Mutating a nanobody against an Alcaligenaceae recombinase

The target is a recombinase from Alcaligenaceae: MKGRPVTVEQKRFHDQMASLGCIASWKDGFFDPMVSIHHIDGRTKPNAHWLVLPLSAGNHQHGTGAPGRIAVHPHKGQFEARYGKQMDLLRECIQMLLARGVDVPEAELEAAGMKKENPATAVTVLGAIQRYTEVY

The starting nanobody, numbered sequentially along its chain, is: QVQLQESGGGLVQPGGSLRLSCAASGLTSSNNAMSWYRQAPGKERELVATTGTSGSYIQYADSVKGRFTISRDNAKNTVSLQMNSLKPEDTAVYYCNLLLFRPGVISSYWGQGTQVTVSS

Structure prediction before any mutation:
């Protein structure tokens, strides 16, 4: 079955994800900028191109990188035991992008099960009677 | 209620140093990122430095790398920005930002800002 085409917005998101370096290498305590985009749940489902991780060769495909790296293909169970569930890693990547001021598309947030909230603003000193209202 | 208080701004000569501090109160989660942004007159607010939720990975804007150092005290929920070798182009209002991450929810909070002026 052929995969879904990648939209321009999704390609931009993939480039931003790749800019983080390998998420698994971060968990191992070092930065590896040489990554490819791994699809968590294949390429055919409606959200397929939103559900991605930036992984080094050795963390993506067994035998394609430095010795001793745990690769999601074919060792998904071992990979997740070491690094966490792939959807949790995706959300961590999104958190890293948001912390860096990157605009993450609403479609990506929805696909990852995340939403932004606008909390209430602070009370001014001169207007101490204004209530701070926390949205969430 | 989350509140952020910046301090440490001021007037300094080129080549000088300042240390900014931002204290967060009212946090409901330890999963958060703290960042410094700055905005010069007539310019867009820009990221200066950030520290991630673990404190193990730090990012800097290219314009400040090697001169600025972000650090964090998780026990006090305080982030600091050590600014060395300051240049006139570093003149801006510096804002502390906190992203609070809870299951499925991202909240963003901003401080009031502190002025940094680098001038002869």
């Amino acid at each position: 079955m052929k995969g879904r085409p990648v939209t321009v917005e999704q390609k931009r998101f993939h480039d931003q994800m790749a800019s983080l370096g390998c998420i698994a290498s971060w968990k191992d305590g070092f930065f590896d900028p040489m990554v490819s985009i791994h699809h968590i749940d294949g390429r055919t489902k409606p959200n397929a191109h939103w559900l991605v991780l930036p992984l080094s060769a050795g963390n993506h495909q067994h035998g394609t990188g430095a010795p001793g790296r745990i690769a999601v293909h074919p060792h998904k169970g071992q990979f997740e035991a070491r690094y966490g569930k792939q959807m949790d890693l995706l959300r961590e990547c999104i958190q890293m992008l948001l912390a860096r001021g990157v605009d993450v598309p609403e479609a990506e947030l929805e696909a990852a099960g995340m939403k932004k909230e606008n909390p209430a603003t602070a009370v001014t000193v001169l207007g101490a009677i204004q209530r701070y209202t926390e949205v969430y | 209620q989350v509140q952020l208080q910046e301090s440490g701004g001021g007037l300094v000569q080129p080549g000088g140093s300042l240390r900014l501090s931002c204290a967060a109160s009212g946090l409901t989660s330890s999963n958060n990122a703290m960042s410094w942004y700055r905005q010069a007159p007539g310019k867009e607010r820009e990221l200066v430095a950030t520290t991630g939720t673990s404190g193990s990975y730090i990012q800097y804007a290219d314009s400040v790398k090697g001169r600025f150092t972000i650090s964090r005290d998780n026990a006090k929920n305080t982030v600091s920005l050590q600014m060395n070798s300051l240049k006139p182009e570093d003149t801006a209002v510096y804002y502390c930002n906190l992203l609070l991450f809870r299951p499925g929810v991202i909240s963003s909070y901003w401080g009031q800002g502190t002025q940094v002026t680098v001038s002869s």

All structures and binding effects here are computed estimates that experiments would have to confirm.

Design 1 makes F101T, R102I and G104I in CDR3 of the starting binder, the initial template. F101 rests on target Q95, R102 has no steady contact, and G104 forms a backbone hydrogen bond with target K115. Do these mutations give the target a stronger partner?

Prediction: No, a far weaker one, with no reliable binding position. Losing the aromatic ring or the flexible glycine could be responsible, but the effects cannot be separated.

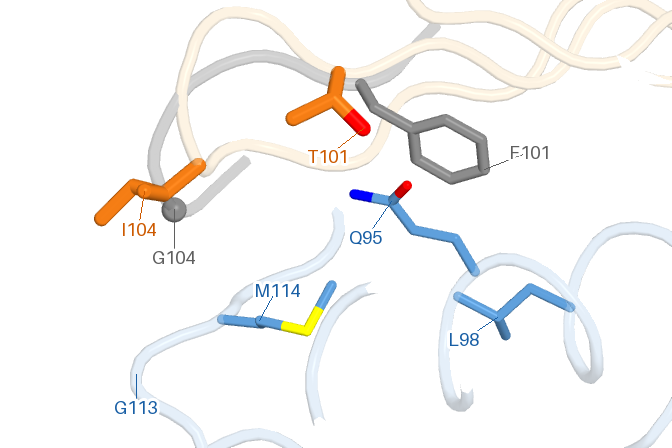
F101T and G104I overlaid on the earlier pose near target Q95, L98, G113 and M114, with old side chains gray, new ones orange and target residues blue. Only one of the repeated predictions is pictured each time, with dashes for its possible hydrogen bonds; the text goes by what most predictions agree on, which may be fewer bonds.

Design 2 makes N31T in CDR1, where the asparagine only grazes target Q95. Would this variant lose grip on the target?

Prediction: Yes, its grip would loosen greatly, and its placement becomes uncertain. So faint an original contact does not explain so large a loss.

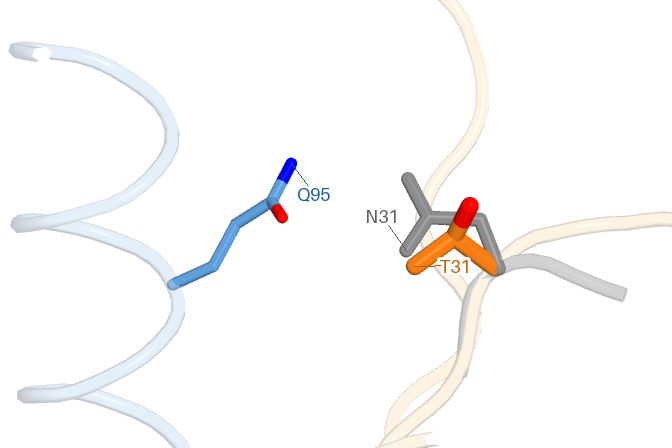
N31T overlaid on the earlier pose beside target Q95.

Design 3 makes I106L in CDR3. The isoleucine lies against target L98, M114 and K116, and its backbone pairs with target K115 and E117. Does the binder attach better than before?

Prediction: No, it attaches far less well, and no dependable complex emerges. Leucine is the same size but branches farther from the backbone, so shape probably matters here.

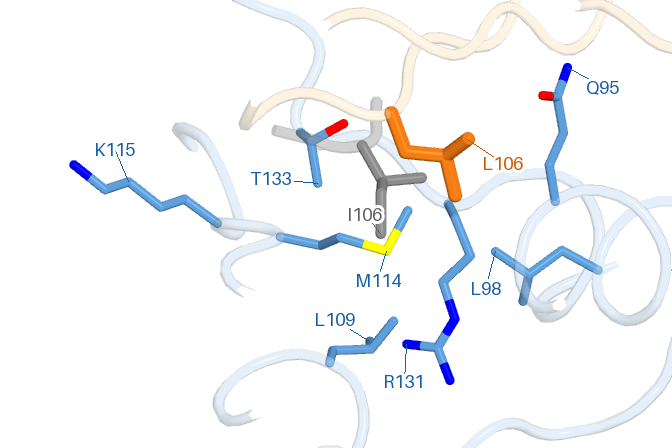
I106L among target L98, L109, M114 and K115.

Design 4 makes T53P in CDR2, where the threonine brushes target Q95. For binding, is this an upgrade or a downgrade?

Prediction: A large downgrade, with no settled binding position. Little direct contact is at stake, so proline may instead distort the loop by restricting its backbone.

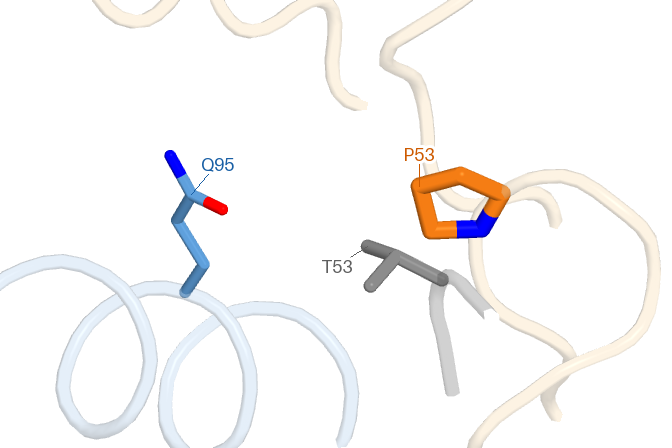
T53P beside target Q95.

Design 5 combines G52Y and Y57F in CDR2. G52 has no steady contact, while Y57 leans on target W26 and M96. Does the pair improve affinity?

Prediction: Yes, modelled affinity improves greatly, and this design becomes the template. The binder shifts, with Y52 hydrogen bonding to target Q95 and packing against Q95 and M96. F57 keeps target W26 and M96 and adds R100. The new tyrosine plausibly fills space that glycine leaves empty, though this comparison alone cannot divide the credit.

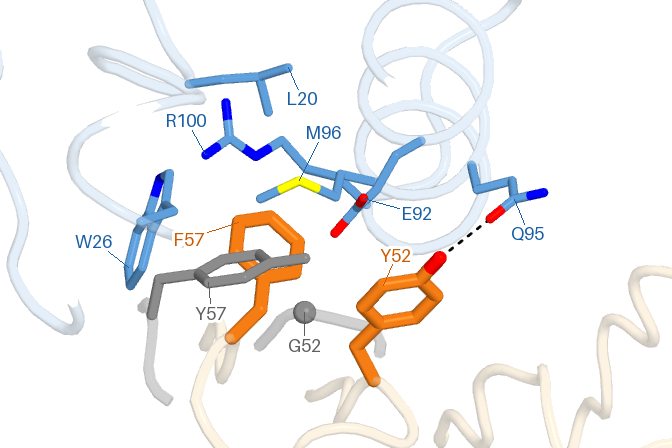
G52Y and Y57F with target W26, Q95, M96 and R100.

Design 6 makes G104F, replacing the CDR3 glycine whose backbone bonds to target K115. Does this give the target a stronger partner than the template?

Prediction: No, a weaker one. The backbone bond survives, F104 reaches target R91 and G113, and binder S107 gains contact with target E117. These additions do not explain the loss; perhaps a bulky residue strains the loop.

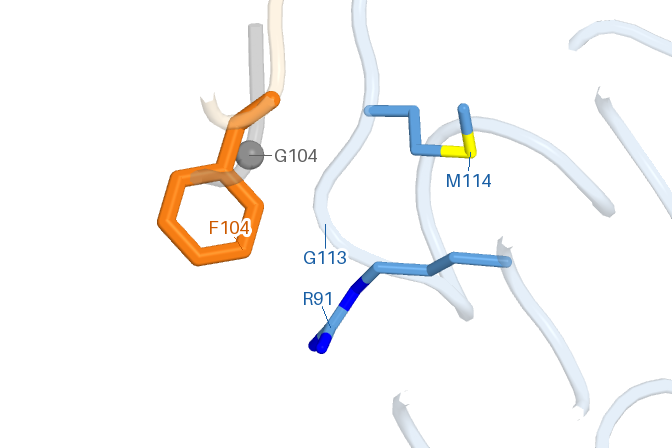
G104F near target R91, G113 and M114.

Design 7 makes Y52A, removing the ring that covers target Q95 and M96 and the hydroxyl that can bond to Q95. Would the binder lose grip?

Prediction: Yes, its grip would loosen. A52 makes no lasting contact, the binder shifts, and its F57 loses target W26. This suggests that Y52 both contributes directly and helps position the neighboring ring.

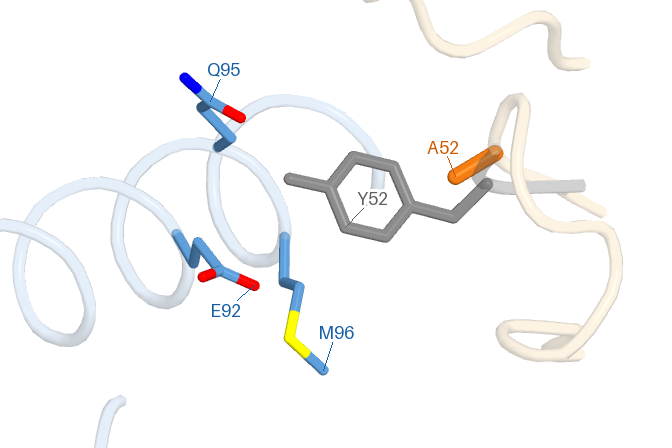
Y52A with target E92, Q95 and M96.

Design 8 makes F101Y, adding a hydroxyl to the CDR3 ring that rests on target Q95. Does the binder attach better afterward?

Prediction: No, it attaches far less well and cannot be placed with confidence. The site may lack room for the hydroxyl, or may bury it without a hydrogen bonding partner.

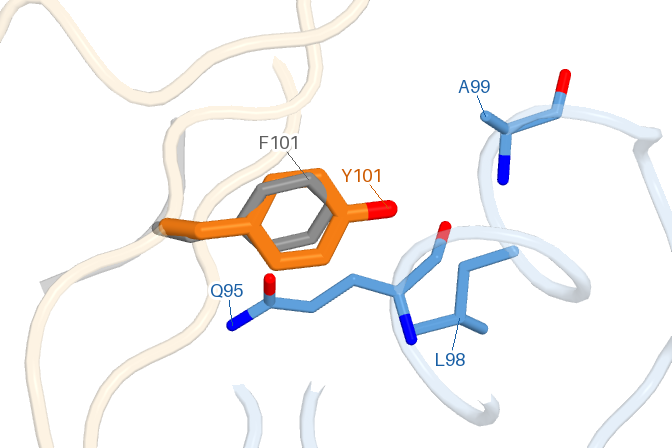
F101Y overlaid on the earlier pose near target Q95, L98 and A99.

Design 9 makes I106V, shortening the side chain that meets target L98, M114 and K116. Is this an upgrade or a downgrade for binding?

Prediction: A downgrade. V106 keeps the backbone bonds and target L98 and K116 but loses M114, while binder V105 picks up target K115. Given the leucine result, the site seems to need both isoleucine's reach and its branching next to the backbone.

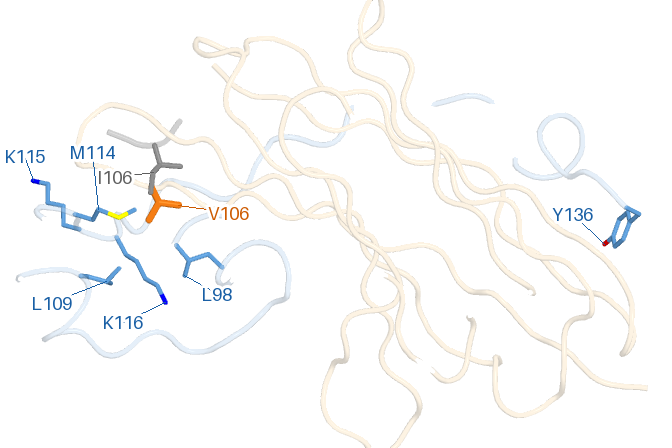
I106V among target L98, M114, K115 and K116.

Design 10 combines T50L and F101N. In CDR2, T50 touches target A99 and hydrogen bonds to its backbone, while F101 lies on target Q95. Does affinity improve?

Prediction: No, computed affinity drops sharply, leaving no trustworthy arrangement. Leucine lacks threonine's hydroxyl and asparagine lacks phenylalanine's broad nonpolar face, so either mutation could do the damage.

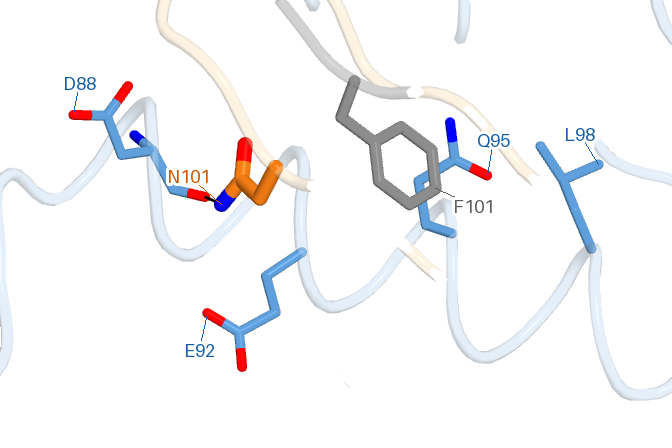
F101N near target D88, E92, Q95 and L98.

Design 11 makes Y52W, replacing the tyrosine that bonds to target Q95 and sits against Q95 and M96. Does the target get a stronger partner?

Prediction: No, a far weaker one. W52 touches both residues but lacks the hydrogen bond, the binder shifts, and its F57 leaves target W26. Alanine also lacks that bond and costs less, so tryptophan's bulk probably adds a penalty.

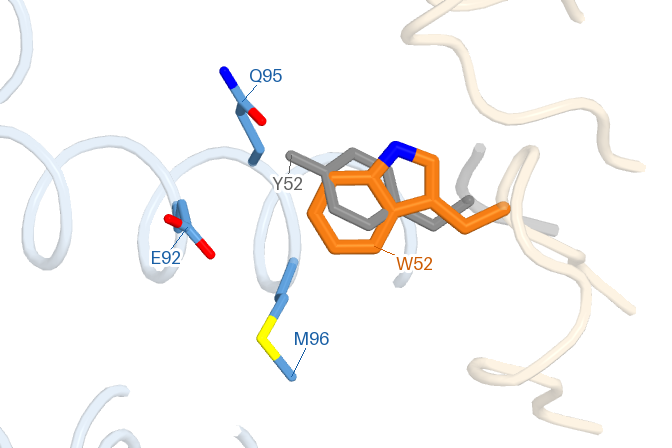
Y52W with target E92, Q95 and M96.

Design 12 combines G104S and V105I in CDR3. G104 pairs with the backbone of target K115, and V105 touches target E117. Would this variant lose grip?

Prediction: No, its grip stays about the same, and the template is retained. Both contacts persist as the binder shifts, and its F101 gains target L98. Glycine is apparently not essential at 104, since a small serine fits, at least alongside I105.

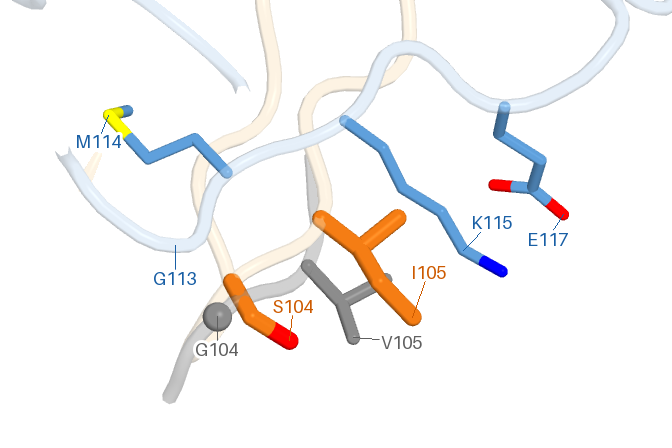
G104S and V105I beside target G113, M114, K115 and E117.

Design 13 makes L99V, R102W and V105I in CDR3. In the template, L99 meets target L98, R102 forms a salt bridge with target E117, and V105 rests on that same glutamate. Does the binder attach better?

Prediction: No, it attaches far less well, with no clear bound position. V105I is tolerated in design 12, so suspicion falls on the shortened leucine or the lost charge pair, though neither is isolated.

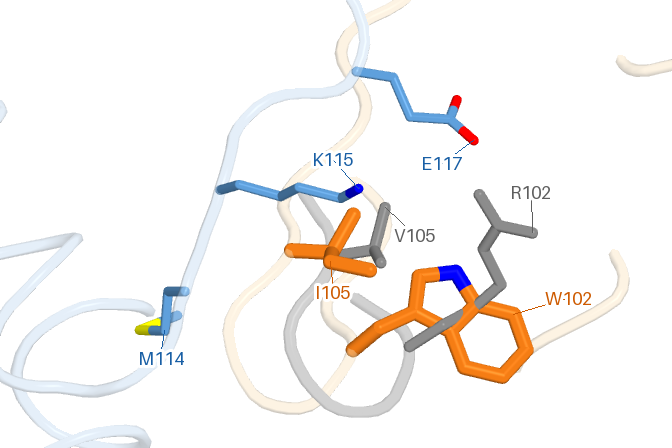
V105I and R102W overlaid on the earlier pose near target M114, K115 and E117.

Design 14 makes Q59Y in CDR2, where the glutamine lies along target R100 and hydrogen bonds to it. For binding, is this an upgrade or a downgrade?

Prediction: Neither; it is a sideways move, and the template keeps Q59. Y59 touches target R100 without the bond, the binder shifts, and its L99 gains target Y136. New packing may offset the lost polar interaction.

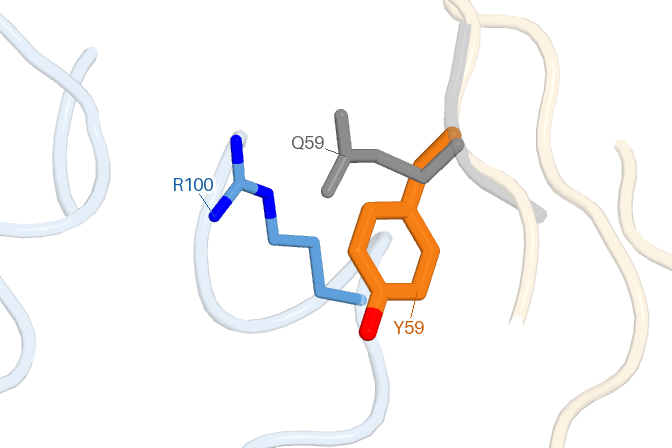
Q59Y beside target R100.

Design 15 combines F57P and L99N. F57 contacts target W26, M96 and R100, and L99 contacts target L98. Do these mutations improve affinity?

Prediction: No, expected affinity falls steeply, and the complex is poorly defined. Both mutations likely sacrifice nonpolar packing, and proline may also disturb the CDR2 backbone, but their shares are unknown.

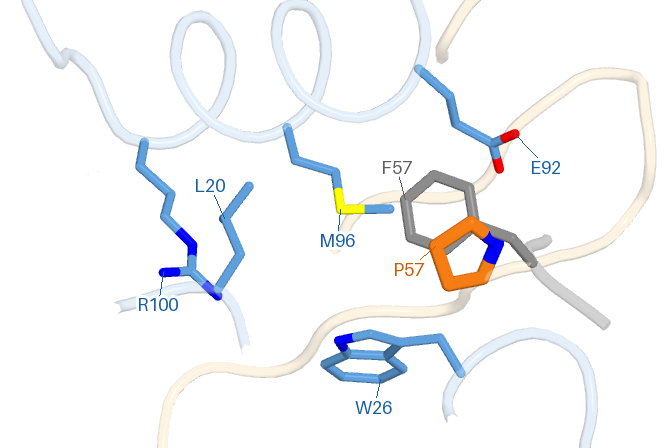
F57P among target L20, W26, M96 and R100.

Design 16 makes G55F at a CDR2 glycine with no steady target contact. Does this give the target a stronger partner?

Prediction: Yes, a stronger partner, which becomes the template. F55 nestles against target I23, W26, K27 and M96. The ring probably helps by covering a largely nonpolar helical surface, extending the patch held by binder Y52 and F57.

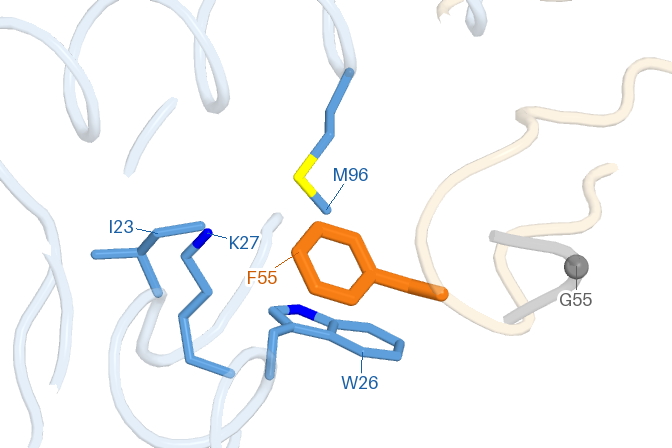
G55F with target I23, W26, K27 and M96, the earlier binder overlaid on the new pose.

Design 17 makes S35Y in CDR1, S56Y in CDR2 and G104P in CDR3. The serines skim target A99 and W26, respectively, and G104 bonds to the backbone of target K115. Would the binder lose grip?

Prediction: Yes, its grip would loosen greatly, with no convincing placement. The tyrosines may crowd the interface, or proline, which has no backbone NH, may disrupt the pairing with target K115.

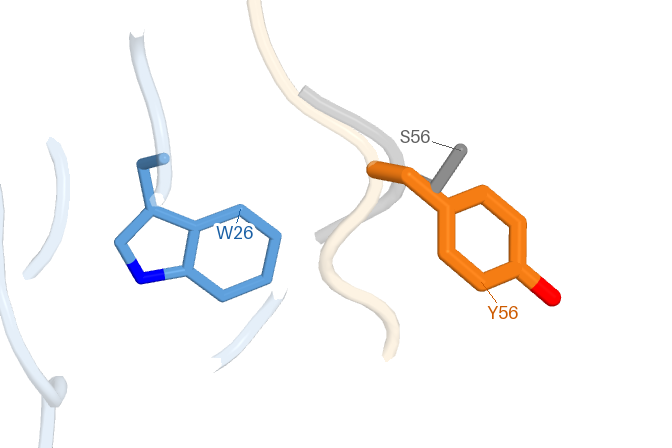
S56Y overlaid on the earlier pose beside target W26.

Design 18 makes N31T in CDR1, T53G in CDR2 and S108K in CDR3. In this template N31 hydrogen bonds to target Q95, while T53 and S108 have no steady contacts. Does the binder attach better than before?

Prediction: Yes, it attaches better, and all three mutations are kept. T31 only grazes target Q95, G53 has no steady contact, and K108 lies against target Y136. Elsewhere, binder I106 gains target L109, and framework residues L4 and W110 gain hydrogen bonds to target R131 and E134, respectively. Lysine's long chain may help engage the target's tail, but no mutation is isolated. N31T alone fares badly in design 2, so its effect seems to depend on context.

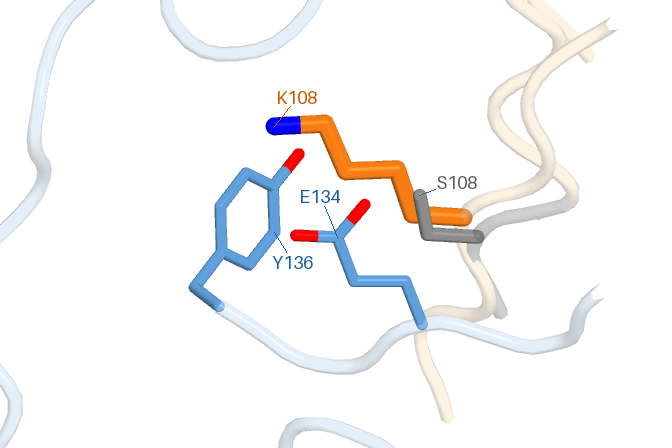
S108K near target E134 and Y136.

The best design overall is design 18, which carries N31T, G52Y, T53G, G55F, Y57F and S108K and is predicted to bind far better than the start, with a confidently modelled interface: QVQLQESGGGLVQPGGSLRLSCAASGLTSSTNAMSWYRQAPGKERELVATTYGSFSFIQYADSVKGRFTISRDNAKNTVSLQMNSLKPEDTAVYYCNLLLFRPGVISKYWGQGTQVTVSS

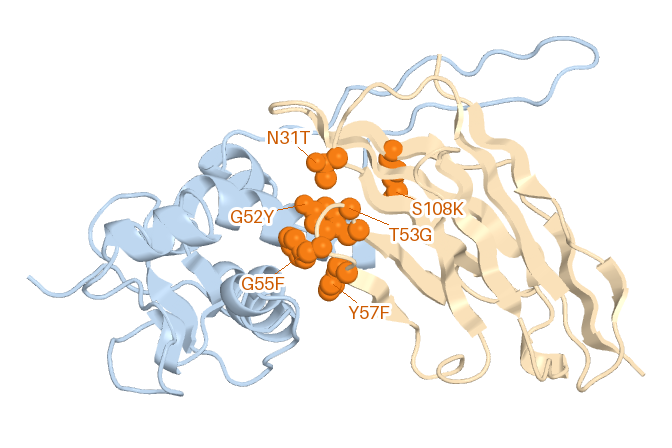
The whole final complex, with the target pale blue, the binder pale orange and side chains that differ from the start as orange spheres.

Against this target, the predictions favor an aromatic CDR2 covering the helical surface around target I23, W26, Q95 and M96. That means tyrosine at binder position 52, for its fit and hydrogen bond, and phenylalanine at 55, alongside a ring at 57. Nearby, binder T50 bonds to target A99, and either glutamine or tyrosine at 59 suits target R100.

In CDR3, they favor phenylalanine at 101, a small residue at 104 and isoleucine at 106, with the backbone paired to target K115 and E117. Binder L99, R102 and K108 meet target L98, E117 and Y136, although their individual value is untested. The predictions argue against alanine or tryptophan at 52, proline at 53, bulk at 104, and even such close substitutes as tyrosine at 101 and leucine or valine at 106.